Student: How does an antibody grip a site where greasy aromatic rings lie beside positively charged arginines? The target is a DUF1905 domain-containing protein from Actinomycetes, and the binder is an antibody Fv, numbered sequentially along each chain.

Target: MPFHATLVRRPGPGGWVFAPVPGSHAPEVAGPFGRVPVTATVDGHTWATSVWRDREAGWLLPVPARVRRGKDDGDTVIAEVAVDPGRL

Starting Fv: VH: EVQLVQSGAEVKKPGSSVKVSCKASGGSISEHPISWVRQAPGQGLEWMGGILKIIDTTNYAQKFQGRVTITADESTSTAYMELSSLRSEDTAVYYCARIDEDDWWLDIWGQGTLVTVSS VL: NFMLTQPHSVSESPGKTVTISCTRSSGSIGSGGVYWYQQRPGSAPTTVIYRNTKRPSGVPDRFSGSIDSSSNSASLTISGLKTEDEADYYCQSGDNRINVVVFGGGTKLTVL

Predicted complex (target, then binder):
Amino acid sequence: MPFHATLVRRPGPGGWVFAPVPGSHAPEVAGPFGRVPVTATVDGHTWATSVWRDREAGWLLPVPARVRRGKDDGDTVIAEVAVDPGRL
Amino acid sequence: EVQLVQSGAEVKKPGSSVKVSCKASGGSISEHPISWVRQAPGQGLEWMGGILKIIDTTNYAQKFQGRVTITADESTSTAYMELSSLRSEDTAVYYCARIDEDDWWLDIWGQGTLVTVSS
Amino acid sequence: NFMLTQPHSVSESPGKTVTISCTRSSGSIGSGGVYWYQQRPGSAPTTVIYRNTKRPSGVPDRFSGSIDSSSNSASLTISGLKTEDEADYYCQSGDNRINVVVFGGGTKLTVL
């Protein structure tokens, strides 16, 4: 089920850009270091990646520059994540 | 093929610090945890801590908490381990190793860096 | 944290079979997986078993790993022992809950 997310860039040089994942759309359990492999769709682009459980920020989906196509911190995307059970 | 190449051997005096580098070639380090493992002469493997750069998460073994700092620079694909307040018992070979993305397998090891702490 | 306990040393003759145990002190063996490394003097460790029972490419099938839940232990079994198998062997696991790596104390294998 898709959700809207406002992109957030982590501070510091080379910081990644993430889509926060609401708890209702997030995995129930996490693997090593809070990782769960997923198939993600952001603004119609689908690729294999992971979501990460951060202790303070909750669940985060990294959104590469190639996928963002110019969107950055503060921009809104439509996202969907599906857990990849074959990669657990 | 990913390889981990570490900086060269160091000789240090007690009370000083050492910073060992670990450069990944043939791949990125951001989505794999990079661990640091040491081995004193004639002793076993001892995990010191690790970093997962994509989410800027570090974790340290209790024994080294407060003395070890692990960092990474994604732009150069290089991880670093800094150990402070060195003592003679810190004389060891220091390894970096990559944890596989799906489990706890240390699938790629650096060649090791000998750090000798002596007066 | 849990501990992984290995015998300090084992020895056996060429052509024979040796088993090295790895006993977990708390929580279930195999939780987080069990990994086995071979280390020769002066070299970095190399993997002989990952995910309890699997061999990386290039590791001979005379190396095998197993789990015994009743004794809460893992085992590395090396059959058809060769003199080049003489090395230190470490078991290792991880703890998803606290994100730590745990090594066994290591076992020196002597092939006489």

Tutor: It has to cover the rings while offering the charges polar partners. All structures and binding changes here are computed, and none is confirmed by measurement.

Initially, heavy-chain L52, I54 and I55 in CDR-H2 together cover target W16, F18, F33, W52 and P62. Heavy-chain E101 and D102 in CDR-H3 form salt bridges with target R35. Light-chain N99 in CDR-L3 rests against target F33 and hydrogen-bonds to its backbone.

Student: Taking the best design so far as the parent sequence each time, what does heavy-chain I54→T/D102→E do?

Tutor: It is predicted to be strongly deleterious. In the parent, I54 touches target W16, W52 and P62, and D102 pairs with target R35. The mutant has no reliable placement. Threonine may be too small and polar for that patch, but the mutations are not separated.

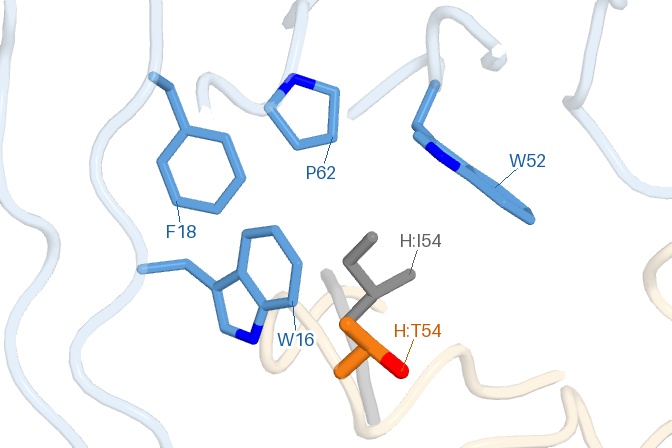
Heavy-chain I54→T, old side chain gray and new orange, with target W16, F18, W52 and P62 in blue. These views use one predicted model apiece and draw its polar contacts as dashes; the text follows the consensus of the predictions, so the two can differ.

Student: What about heavy-chain I54→F/I55→W?

Tutor: This mutant ranks lower. I55 originally contacts target F18 and W52, while its backbone bonds to target R10. The new contacts are uncertain, though two added rings could crowd an already aromatic surface.

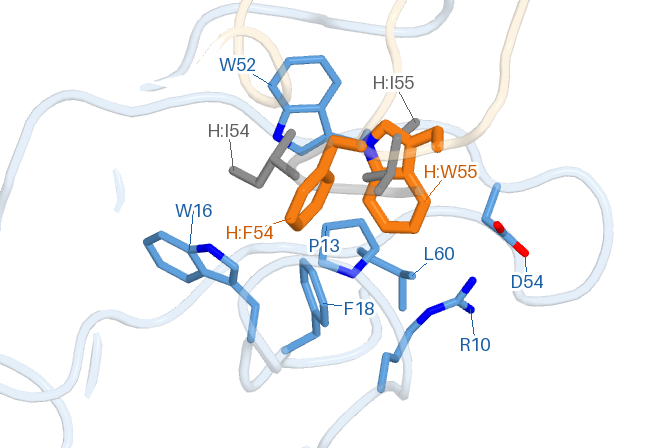
Heavy-chain I54→F/I55→W near target R10, W16, F18 and W52.

Student: And heavy-chain I54→L with light-chain N99→W?

Tutor: The pair is predicted to bind much more weakly, and no dependable complex emerges. Leucine keeps the hydrophobic character of I54, whereas tryptophan replaces the small amide bonded to target F33. That makes tryptophan the likelier cause, by inference only.

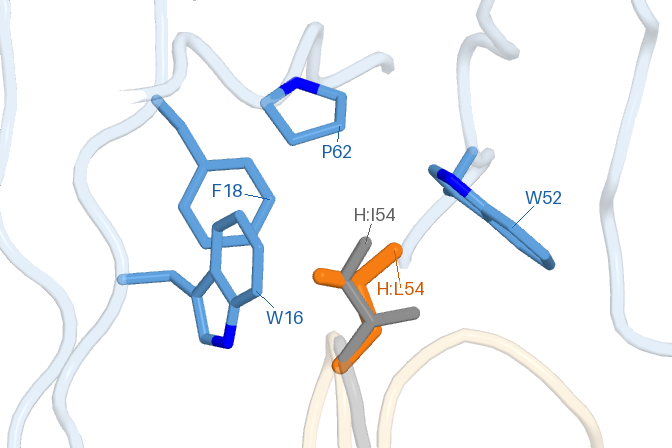
Heavy-chain I54→L among target W16, F18, W52 and P62.

Student: How does heavy-chain L52→D/I54→P fare?

Tutor: It ranks far lower. L52 normally lies against target F33 and W52, and I54 against the adjoining patch, but the mutant's placement is unresolved. Burying a charge is probably costly, and proline may distort CDR-H2.

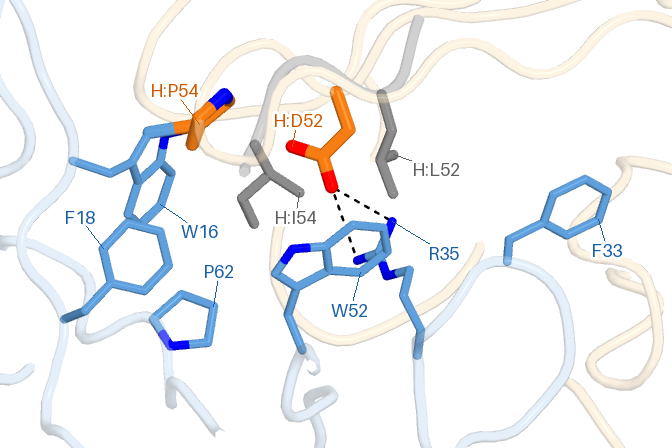
Heavy-chain L52→D/I54→P with target W16, F33, W52 and P62.

Student: What happens with heavy-chain I29→F/D102→N?

Tutor: The modelled interface improves, and this becomes the parent sequence. Position 102 trades its salt bridge for hydrogen bonds to target R35 and the backbone of target R87, so a neutral amide may link the two better. Position 29 in CDR-H1 makes no persistent contact either way, although an indirect contribution is possible.

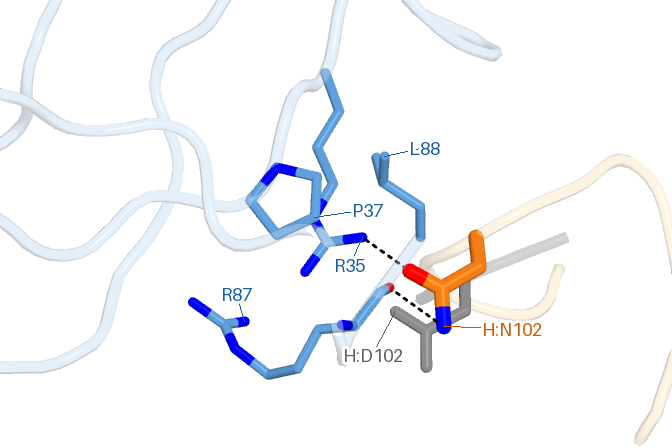
Heavy-chain D102→N beside target R35 and R87.

Student: And heavy-chain I54→W/N102→W?

Tutor: The modelled interaction gets much weaker. I54's fit against the aromatic patch and N102's hydrogen bonds give way to no trustworthy arrangement. Excess bulk at either position could be responsible.

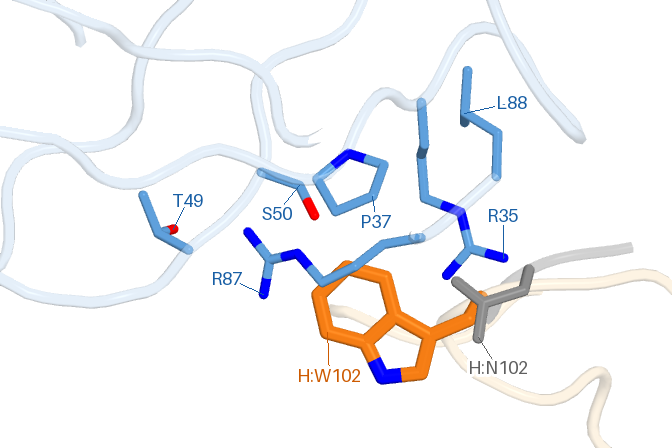
Heavy-chain N102→W near target R35, P37, R87 and L88.

Student: What does heavy-chain D100→G do alone?

Tutor: It is predicted to be beneficial and is carried forward. The aspartate has no lasting contact, and glycine only grazes target R35. Light-chain R51 gains a hydrogen bond to the target L88 backbone, while bonds from the heavy-chain E101 backbone to target R35 and from heavy-chain N102 to target R87 disappear. These exchanges do not clearly explain the gain; perhaps glycine lets CDR-H3 settle differently.

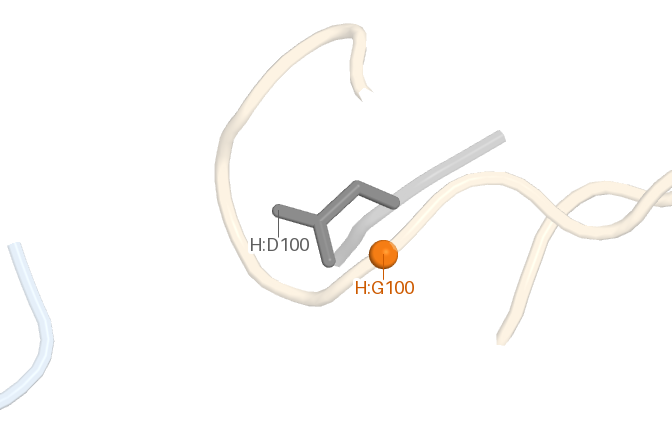
Heavy-chain D100→G, with no target residue near enough to draw.

Student: Suppose heavy-chain I99→M accompanies light-chain N99→M?

Tutor: The modelled interface deteriorates. Both positions still touch target F33, but the light-chain methionine loses the hydrogen bond to its backbone. That loss may outweigh a regained bond between the heavy-chain I55 backbone and target R10.

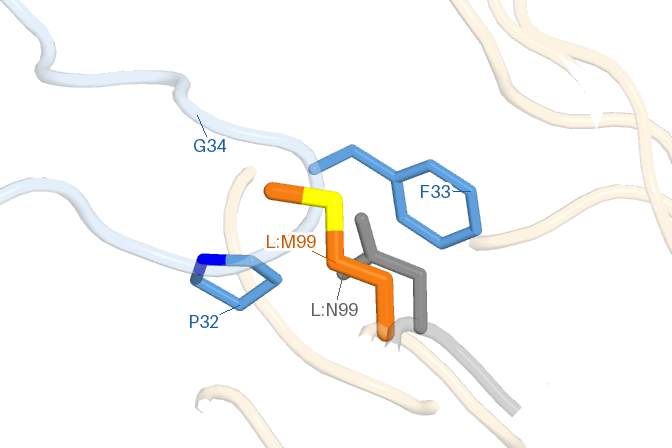
Light-chain N99→M beside target P32, F33 and G34.

Student: How about heavy-chain L52→Y with light-chain R51→F?

Tutor: That mutant ranks far lower and cannot be placed reliably. Tyrosine may not fit where leucine meets target F33 and W52, and phenylalanine in CDR-L2 cannot reproduce arginine's hydrogen bond to target L88.

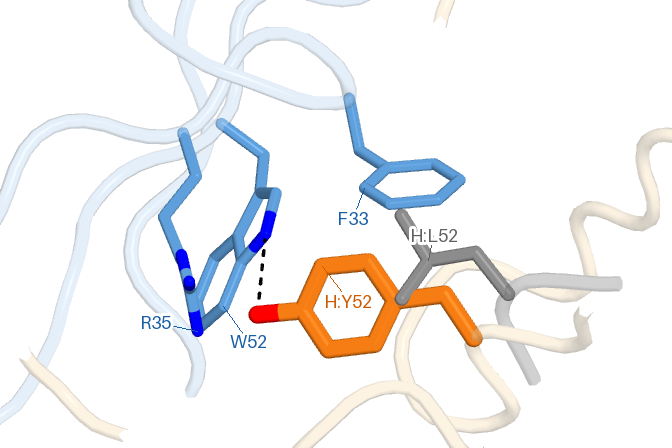
Heavy-chain L52→Y with target F33, R35 and W52.

Student: And heavy-chain D103→A with light-chain N99→E?

Tutor: Together they are predicted to be deleterious. D103 only brushes target P32, whereas alanine contacts target P32 and L88 and bonds backbone to backbone with target R87. However, glutamate loses the light-chain hydrogen bond to target F33, and heavy-chain I99 leaves that ring. Amid other shifts, a poorer hold on target F33 may dominate.

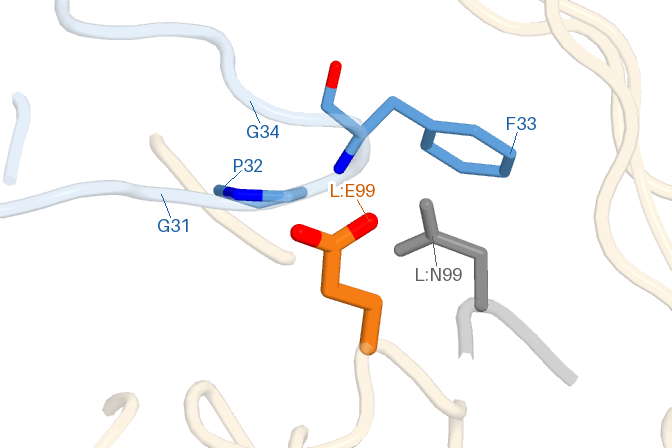
Light-chain N99→E near target G31, P32, F33 and G34.

Student: What comes of heavy-chain L52→W/I99→M?

Tutor: It is predicted to bind far more weakly. Both original residues touch target F33, and their replacements' contacts cannot be assigned. Tryptophan plausibly overfills leucine's space.

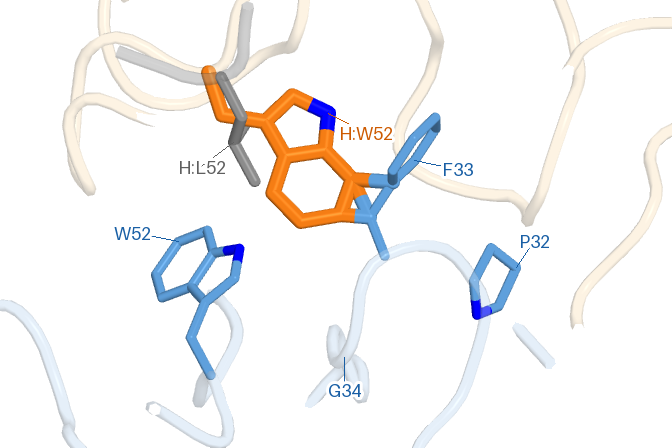
Heavy-chain L52→W beside target F33 and W52.

Student: And heavy-chain L52→I/I54→T?

Tutor: The modelled interface deteriorates sharply. Isoleucine retains position 52's contacts with target F33 and W52. Threonine keeps target W16 and P62 but loses F18 and W52, and heavy-chain S30 also parts from target W16. Reduced hydrophobic coverage is a likely reason, though altered branching at 52 may contribute.

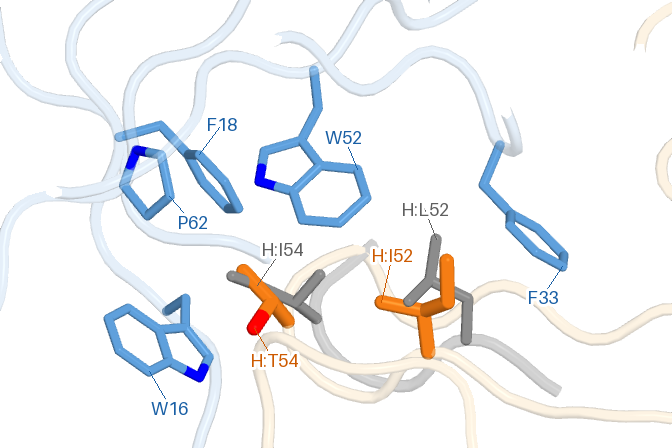
Heavy-chain L52→I/I54→T among target W16, F18, F33, W52 and P62.

Student: What about heavy-chain I55→L/D103→G?

Tutor: This mutant is predicted to bind more tightly and becomes the parent sequence. Where I55 touches only target W52 in the preceding parent, leucine also reaches target F18. Glycine exchanges a glancing contact with target P32 for a backbone-to-backbone hydrogen bond with target R87, and the heavy-chain G100 backbone now bonds to target R35. Better ring coverage, a closer backbone approach or both could help.

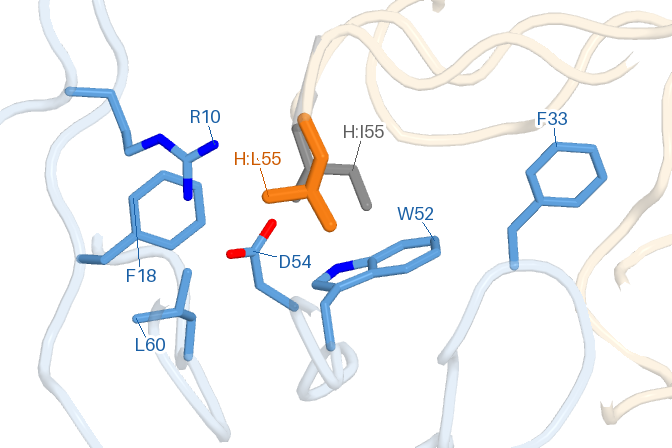
Heavy-chain I55→L near target R10, F18, W52 and L60.

Student: What does heavy-chain G103→F do?

Tutor: The modelled interaction becomes much weaker. The ring meets target G31, P32 and L88, but the backbone bond to target R87 goes. Heavy-chain W104 and light-chain N99 also lose their packing against target F33, suggesting that the ring displaces more useful contacts than it adds.

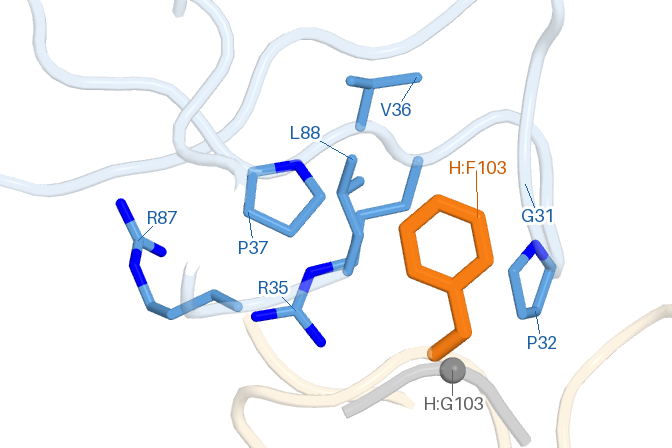
Heavy-chain G103→F with target G31, P32, R87 and L88.

Student: How does heavy-chain I54→L/E101→D fare?

Tutor: It ranks higher, and both mutations are kept. Leucine preserves contact with target W16, F18, W52 and P62, while the shorter acid moves its salt bridge from target R87 to R35. Heavy-chain T57 gains contact with target F33 as heavy-chain W104 loses it. Neither mutation earns sole credit, but leucine's acceptance here supports suspecting light-chain N99→W in their earlier pairing.

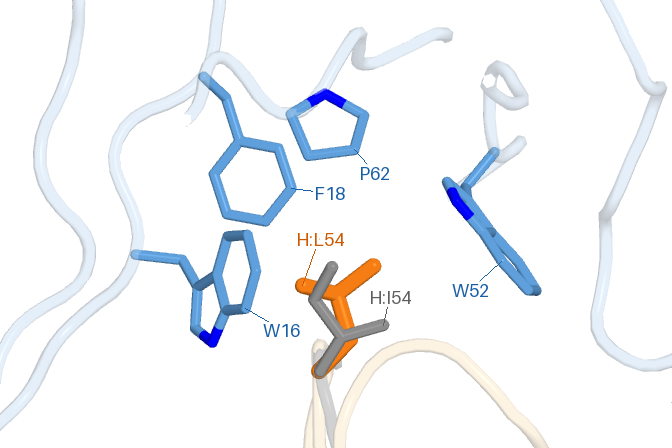
Heavy-chain I54→L against target W16, F18, W52 and P62.

Student: And heavy-chain T58→I with light-chain G33→F?

Tutor: The combination is predicted to be neutral, so the parent sequence stays. Position 58 has no consistent contact before or after. Phenylalanine in CDR-L1 reaches target L88, which glycine does not, without evident benefit.

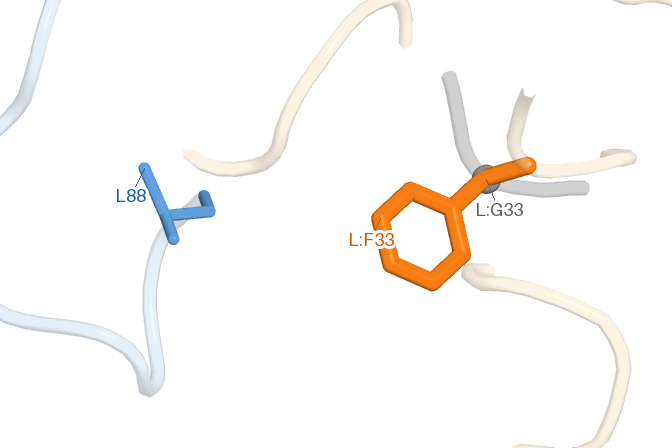
Light-chain G33→F beside target L88.

Student: What about heavy-chain P33→I/T57→K?

Tutor: It ranks about level and is not kept. Isoleucine adds target P32 to proline's contact with target F33, while position 57 leaves that ring for a salt bridge with target D54. Heavy-chain D101 loses its bridge to target R35, so gains and losses may cancel.

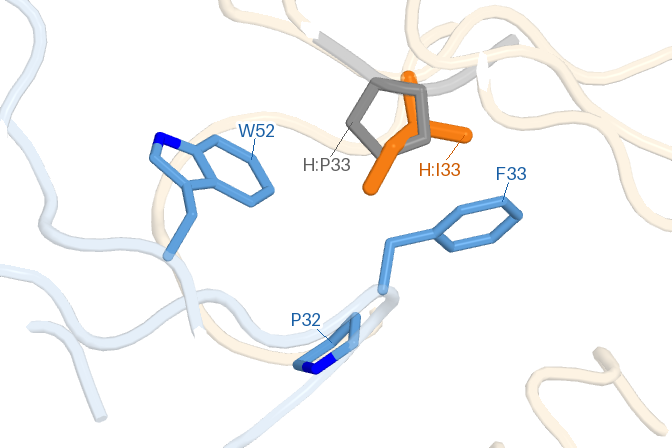
Heavy-chain P33→I near target P32, F33 and W52.

Student: Which design is best overall?

Tutor: Heavy-chain I29→F/I54→L/I55→L/D100→G/E101→D/D102→N/D103→G, with the light chain unchanged. It ranks far higher than the start, and its interface is confidently predicted.

Final Fv: VH: EVQLVQSGAEVKKPGSSVKVSCKASGGSFSEHPISWVRQAPGQGLEWMGGILKLLDTTNYAQKFQGRVTITADESTSTAYMELSSLRSEDTAVYYCARIGDNGWWLDIWGQGTLVTVSS VL: NFMLTQPHSVSESPGKTVTISCTRSSGSIGSGGVYWYQQRPGSAPTTVIYRNTKRPSGVPDRFSGSIDSSSNSASLTISGLKTEDEADYYCQSGDNRINVVVFGGGTKLTVL

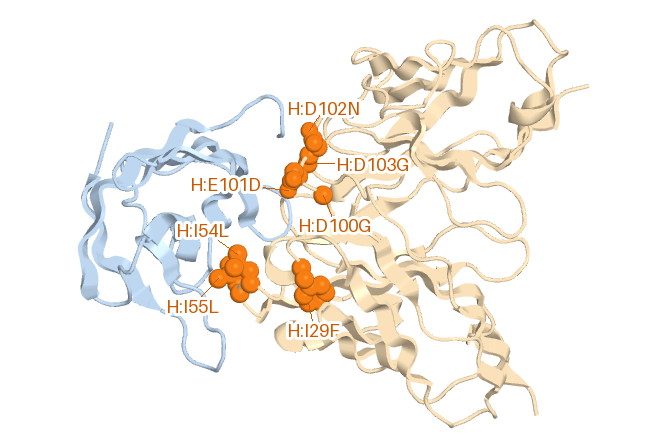
The final complex, target pale blue and binder pale orange, with side chains that differ from the start as orange spheres.

Student: What does this target want from a binder?

Tutor: The predictions favor medium-sized aliphatic side chains over the target's aromatic patch, with leucines at heavy-chain 52, 54 and 55. Around target F33, they favor nonpolar contact from heavy-chain 33 and 99, plus the amide of light-chain N99 to bond with its backbone.

Near target R35 and R87, they favor a less acidic CDR-H3 with small side chains: heavy-chain D101 for the salt bridge, neutral N102, and glycines at 100 and 103 that bond through their backbones. Light-chain R51 holds the target L88 backbone alongside.

They argue against aromatic bulk at heavy-chain 52, 54, 55 and 103, polar replacements at heavy-chain 52 or 54, and replacing light-chain N99, although most of that evidence comes from paired mutations. Extra contacts seem worth little when they cost established hydrogen bonds or salt bridges.